# A helical minibinder against an Ottowia guanylate cyclase

The target was a guanylate cyclase from Ottowia, or possibly one domain of it. Its binding site consisted mostly of loops, with a nonpolar patch bordered by a cluster of charged side chains and a stretch of exposed backbone.

Target sequence: MENALLALRAHLDQGGLPAGLKFLNDRVSHRFTGVYRLQGGTMHNAGLIDKRGEIAPDALLAVPLTSSFCQFVLRDGVFATGLSGSDDRLAGHPYQGVLNSYVGLPLTRTGDDLQGTLCHFDFEPVQVPEPEFDFLRKAALLLPRYLPRG

Starting minibinder, 82 residues: SRERLERIVREGDKDPLFYWLIEQVQRIAVLSPEEKAEAYREMQRQLQEALAVLRASPDPRAQELAGIVENKLANIAKILAQ

Structure prediction before any mutation:
């Protein structure tokens, strides 16, 4: 745990948010790791890793809050599903079965009105072990200082 | 958009289908409630047509795409029942 947090900080200090997100993404099977910020009812991407290295389509760069899983993160302080297609909490949700795995933690900071999320997600089902989820919670406390002030 | 879904079905790759689905969901999200229902019915018709083509194909990749389309059709039915 402590070694992983020190490594994350080192990546963030040396290569900024992209390097930190790559470090986080390398620890999990999810294809994507991202940071999103709420602006005007839309979650705007502030950093995205795709394991395949592809150019992100606009659909991943700006997501309406009310059609996203981020709404649950901002409302409840966490949201995770390993298989959205079978998750009864998501019955009738437009992304059910499309984003099959998602884990998200809120990003906030003192001194401004940041409402953000740090997330891993994939079209395929992926489970996150409890130790990795515990690490992600701590990573979410560290990341906001590396986001631009808006 | 109908032409793009037809191409996706022909080519058999999952990523373009998932991105097409996300794009439709986002486009529909900003419509009025009455317009949303009609847009989902049209999406349903398009996916039913795609499913028929996928089920007729001998390509194993087509059967995987059919599963994704079937899941989305079930989801749309739940949305429209709300």
């Amino acid at each position: 745990m402590e070694n992983a947090l020190l490594a994350l900080r080192a990546h963030l200090d040396q290569g900024g948010l992209p390097a930190g997100l790559k470090f986080l993404n390398d620890r999990v099977s999810h294809r994507f790791t991202g940071v999103y910020r709420l602006q005007g009812g839309t979650m705007h991407n502030a950093g995205l890793i795709d394991k395949r290295g592809e150019i992100a389509p606009d659909a991943l760069l700006a997501v309406p809050l009310t059609s996203s899983f981020c709404q649950f993160v901002l409302r409840d302080g966490v949201f995770a599903t390993g298989l959205s297609g079978s998750d009864d909490r998501l019955a009738g949700h437009p992304y059910q079965g499309v984003l099959n795995s998602y884990v998200g933690l809120p990003l906030t900071r003192t001194g401004d009105d940041l409402q953000g999320t740090l997330c891993h997600f994939d079209f395929e089902p992926v489970q996150v072990p409890e130790p990795e989820f515990d690490f992600l919670r701590k990573a979410a406390l560290l990341l906001p200082r590396y986001l631009p002030r808006g | 958009s109908r032409e793009r879904l037809e191409r996706i079905v022909r080519e058999g790759d999952k990523d373009p289908l998932f991105y097409w689905l996300i794009e439709q969901v986002q486009r529909i999200a900003v419509l009025s409630p009455e317009e949303k229902a009609e847009a989902y019915r049209e999406m349903q018709r398009q996916l039913q047509e795609a499913l028929a083509v996928l089920r007729a194909s001998p390509d194993p990749r087509a059967q995987e795409l059919a599963g994704i389309v079937e899941n989305k059709l079930a989801n749309i039915a739940k949305i429209l029942a709300q």

Every structure and binding outcome described here was predicted by computation, and none was measured. Each variant was made from the best design so far, called the baseline, and compared with it. All changes were in the binder, which met the target through helices 2 and 4.

## Helix 2 and the edges of the site

The first variant was L21->I + A29->R. Binder L21 had rested against target V98, while A29 grazed target S67. The variant ranked worse. The isoleucine scarcely reached V98, and the arginine lay against target P64 and hydrogen-bonded to T66. Looser nonpolar packing may have outweighed the new bond.

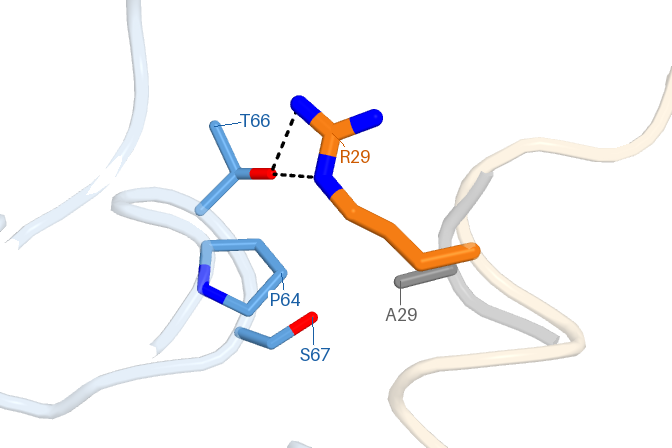
A29->R beside target P64, T66 and S67, with the old side chain gray, the new one orange and the target residues blue. In every panel, a dashed line is a polar contact in that particular model; the discussion ignores those that don't recur across predictions.

F18->R + Q26->M replaced a ring lying on target V98 and F123, and a glutamine hydrogen-bonded to target Y95 and the A59 backbone. Predicted affinity was lower. R18 formed a salt bridge with target E124 but left V98, while M26 touched target A59 and P64 without hydrogen bonding. Either loss could have been responsible.

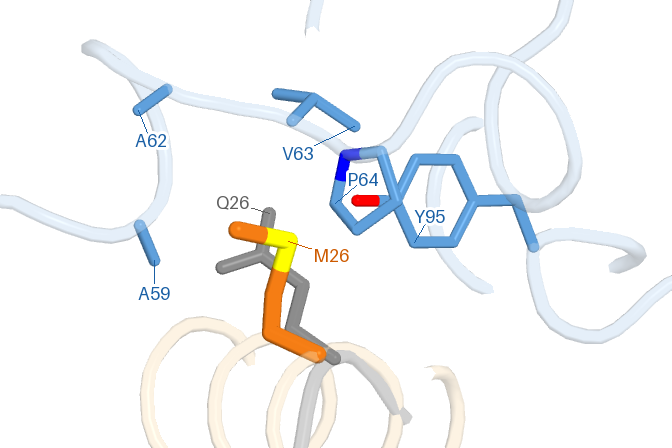
Q26->M with target A59, P64 and Y95.

In K14->R + N75->Y, the original lysine paired with target E124, and the asparagine hydrogen-bonded to the backbone of target H93. The predicted effect was strongly negative. R14 kept the salt bridge, but Y75 exchanged H93 for target G85, Q96 and G97, and binder I22 lost target A59. The bulky ring may have fitted poorly against the loop.

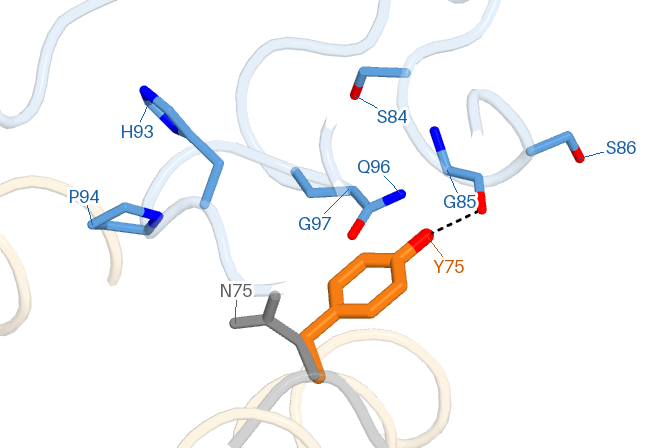
N75->Y with target G85, H93, Q96 and G97.

D15->R + V25->F altered an aspartate salt-bridged to target R31 and R52, and a valine seated on target P94 and Y95. It ranked far worse. R15 put a positive charge beside both arginines, and F25 lost Y95. Repulsion and a poor steric fit were both plausible causes.

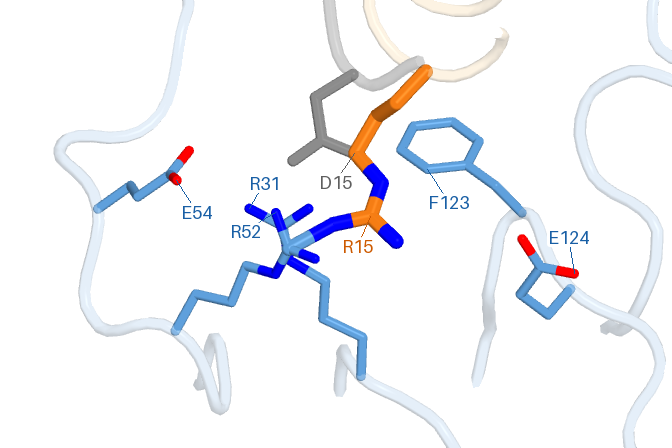
D15->R with target R31, R52 and E54.

K14->Y + Q82->F changed the partner of target E124 and a terminal residue that brushed target A91 and G92. The pair was expected to hurt binding. Neither ring found a lasting contact. Losing the lysine's salt bridge may have mattered, although binder R61 formed its own with E124.

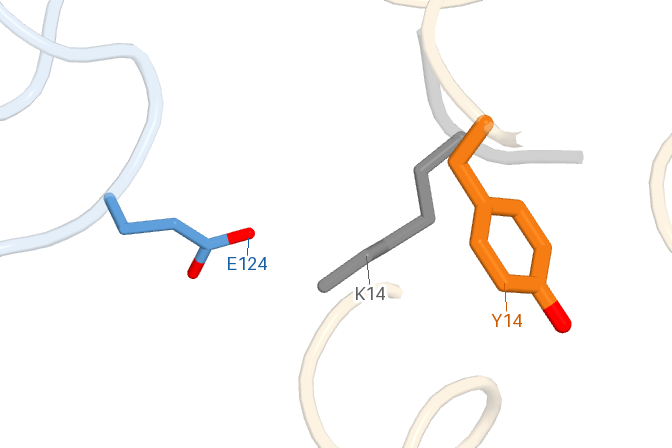
K14->Y with target E124.

## The nonpolar patch and the target's G92 loop

F18->Y + K78->V involved the ring on target V98 and F123 and a lysine that only skimmed target G92. Predicted affinity was higher, and this variant became the baseline. Y18 preserved the ring's contacts, while V78 settled against G92. A compact side chain may have suited the backbone that glycine leaves exposed, though neither change was tested alone.

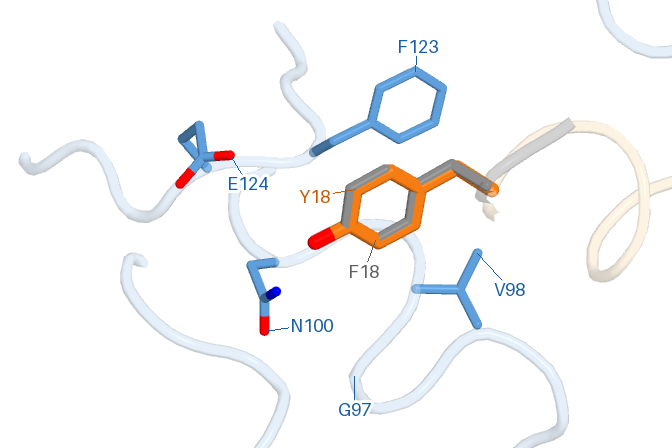
F18->Y with target V98, F123 and E124.

E23->W + A29->V replaced residues in marginal contact, the first with target A59 and the second with target P64 and S67. The ranking was about the same, so the baseline stayed. W23 reached target P57, and V29 met target P64, S67 and P94. Binder Y18, Y19 and Q26 each lost some of their earlier packing, perhaps offsetting the gains.

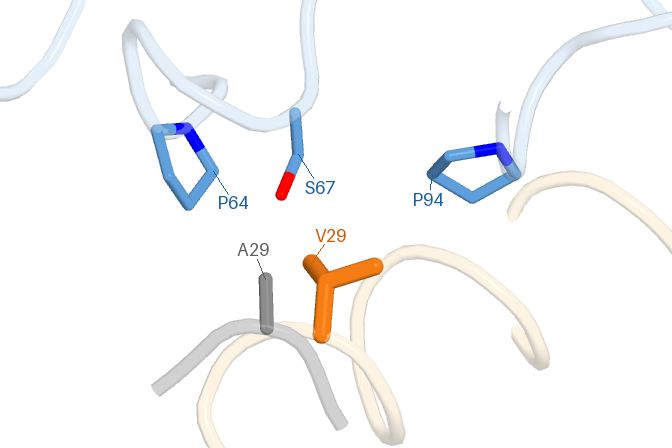
A29->V with target P64, S67 and P94.

In A77->E + V78->Q, the alanine had no stable partner and the valine lay on target G92. Predicted affinity was essentially unchanged, and neither change was kept. E77 stayed clear of the target, and Q78 only grazed it, suggesting that the valine's packing was dispensable.

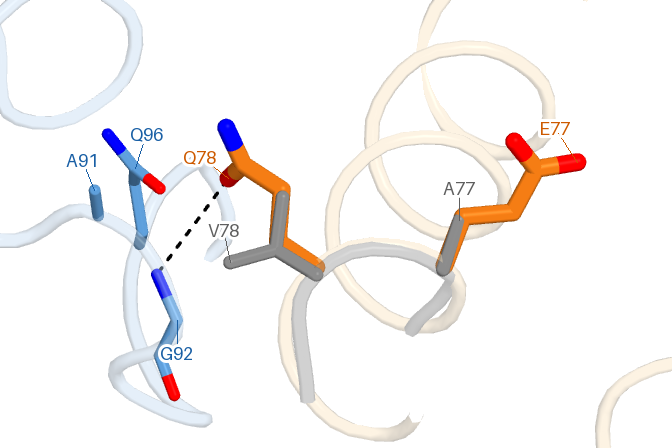
A77->E + V78->Q with target A91, G92 and Q96.

K72->L + V78->H changed that valine along with a lysine hydrogen-bonded to the backbone of target P94. It was predicted to destabilize the complex. L72 merely brushed target G97 and V98, H78 shifted to target A91, and binder Q26 lost its bond to target Y95. Leucine's inability to replace the lysine's hydrogen bond was a likely contributor.

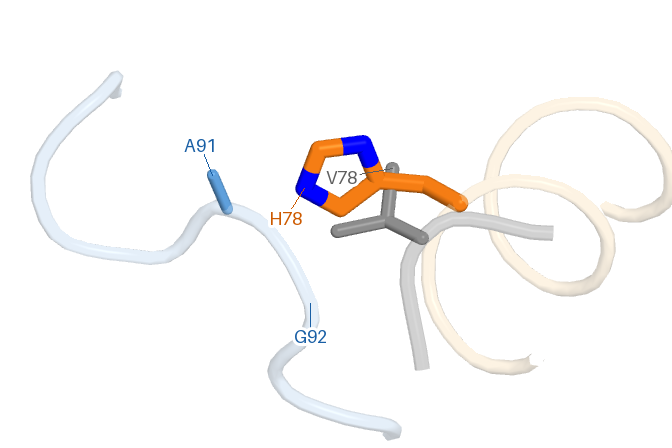
V78->H with target A91 and G92.

## The charged cluster and its neighbors

K14->R + Y18->M revisited the salt bridge to target E124 and the ring on target V98 and F123. The predicted effect was neutral, leaving the baseline in place. Both sets of contacts survived, although R14 came near target R31 and R52. Methionine apparently supplied enough nonpolar surface to stand in for the ring.

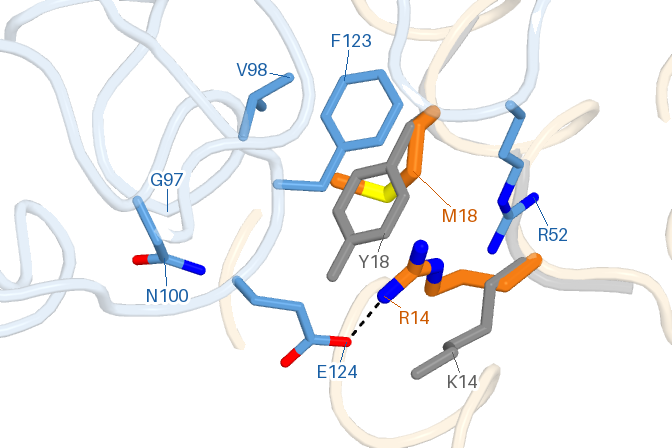
K14->R + Y18->M with target R52, V98, F123 and E124.

In Y19->R + N71->Q, the tyrosine had covered target P57, L60 and F123, while the asparagine had no regular contact. The variant ranked better and became the baseline. R19 kept P57 and hydrogen-bonded to the backbone of target I55, despite lying near target R31. Q71 reached target G85 and G97, and binder I22 gained target L60 and L99. These additions seemingly outweighed contacts lost by binder Y18 and Q26.

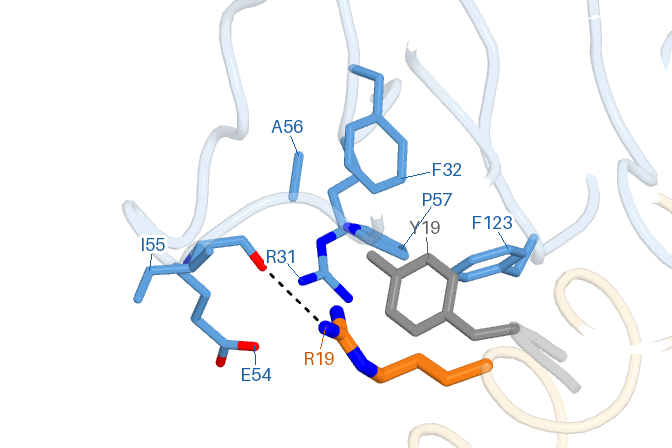
Y19->R with target R31, E54, I55 and P57.

D15->Q + I22->L replaced the aspartate that paired with target R31 and R52 but lay near target E54, and the isoleucine at the center of the nonpolar patch. It was predicted to stabilize the complex, and both changes were carried forward. Q15 hydrogen-bonded to R31 and leaned on R52, while L22 retained target A59, L60, Y95, V98 and F123. Binder R19 now paired with E54 and no longer crowded R31. Removing these like-charge encounters may have more than repaid the lost salt bridges.

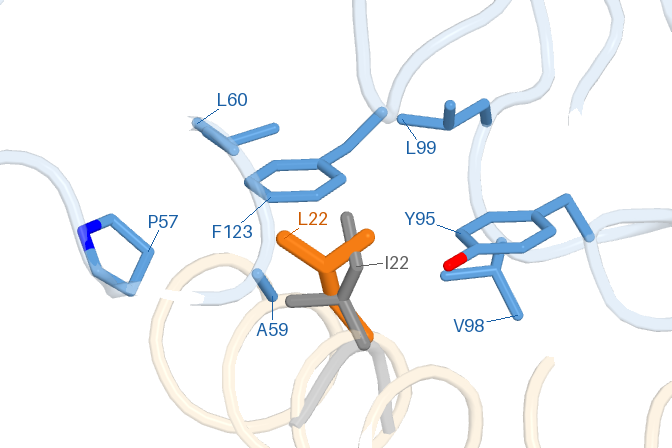
I22->L with target A59, L60, Y95, V98 and F123.

## Around target P94 and F123

Y18->F + V25->W changed a tyrosine that by now lay against target F123 and E124, and the valine on target P94 and Y95. Predicted affinity was much lower. F18 traded E124 for target V98 and W25 added target S67, but binder L22, E23 and A29 all lost contacts. Together with the earlier V25->F variant, this suggested that a large ring at position 25 disturbed the seating of helix 2, although the lost hydroxyl could also have mattered.

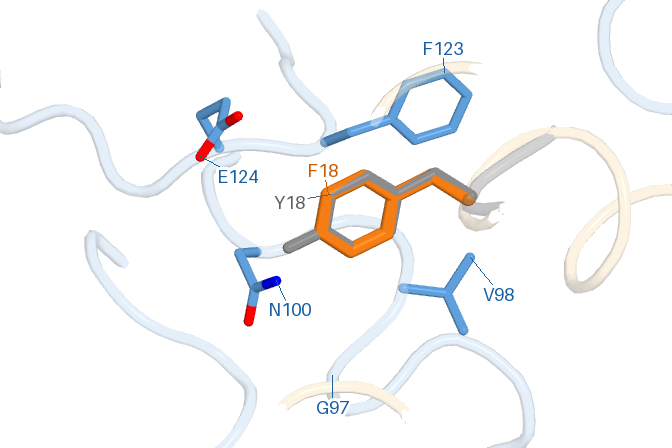
Y18->F with target V98, F123 and E124.

In Q26->R + N75->R, the glutamine had touched target A59, and the asparagine had hydrogen-bonded to target H93 and Q96. The variant ranked level with the baseline and was not adopted. R26 bonded to the backbone of target A62, and R75 to target Q96 and the G85 backbone. Packing lost by binder Y18, Q71 and V78 may have canceled any benefit.

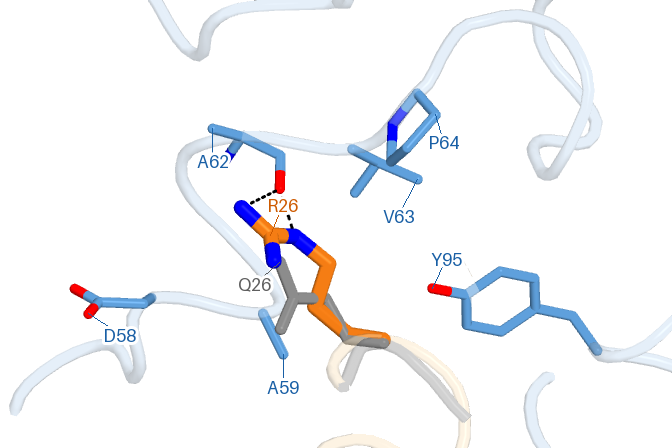
Q26->R with target A59, A62 and P64.

K72->Y + Q82->F replaced the lysine that bonded to the target P94 backbone and lay along V98, plus the glutamine near target A91 and G92. It was expected to hurt binding greatly. Y72 reproduced the lysine's contacts and F82 had no steady partner, so local contacts explained little. Elsewhere, binder Y18, R19 and L22 lost target E124, E54 and A59, respectively, hinting at a wider shift.

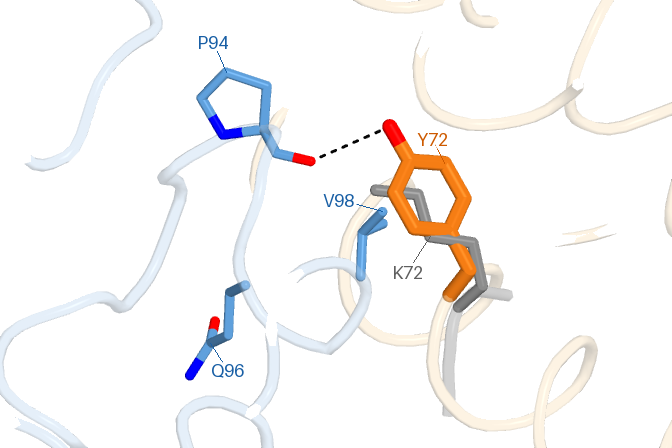
K72->Y with target P94, Q96 and V98.

K14->H + Y18->K altered the lysine paired with target E124 and the ring on target F123 and E124. It ranked far worse. H14 made a hydrogen bond in place of the salt bridge, and K18 lay on F123 and bonded to its backbone. Weaker charge pairing and a new charge beside the nonpolar patch could both have contributed.

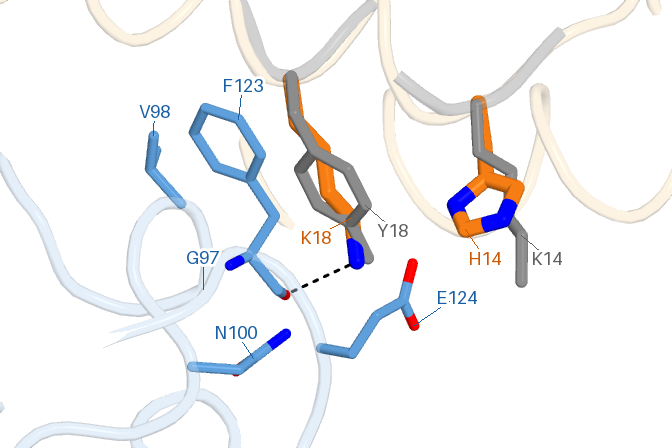
K14->H + Y18->K with target V98, F123 and E124.

## The interface as a whole

The best design carried D15->Q + F18->Y + Y19->R + I22->L + N71->Q + K78->V. It ranked far better than the start, and its interface was predicted with confidence.

Final sequence: SRERLERIVREGDKQPLYRWLLEQVQRIAVLSPEEKAEAYREMQRQLQEALAVLRASPDPRAQELAGIVEQKLANIAVILAQ

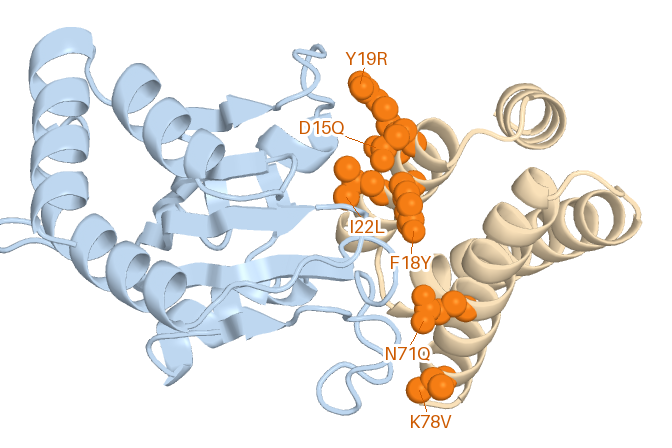
The final complex, with the target pale blue, the binder pale orange and the side chains that differ from the start as orange spheres.

Because changes came in pairs, preferences at single positions remained inferences. On helix 2, the predictions favored a nonpolar core of binder L21, L22 and a small V25, covering target A59, L60, P94, Y95, V98 and F123, with tyrosine or methionine alongside at position 18. At the charged cluster, they favored a positive residue at 14 for target E124, a neutral hydrogen-bonding residue at 15 for target R31 and R52, and arginine at 19 for target E54 and the I55 backbone.

On helix 4, they favored polar side chains able to bond to exposed backbone: binder Q71, K72 and N75 met target G85, P94 and H93, respectively. Binder V78 and I79 covered target G92, though glutamine was tolerated at 78, as was arginine at 75.

The predictions argued against positive charge at binder positions 15 and 18, aromatic rings at 25, 75 and 82, replacing K72, and removing the charge at 14. Extra contacts at the margins brought no predicted gain when established packing slipped in exchange.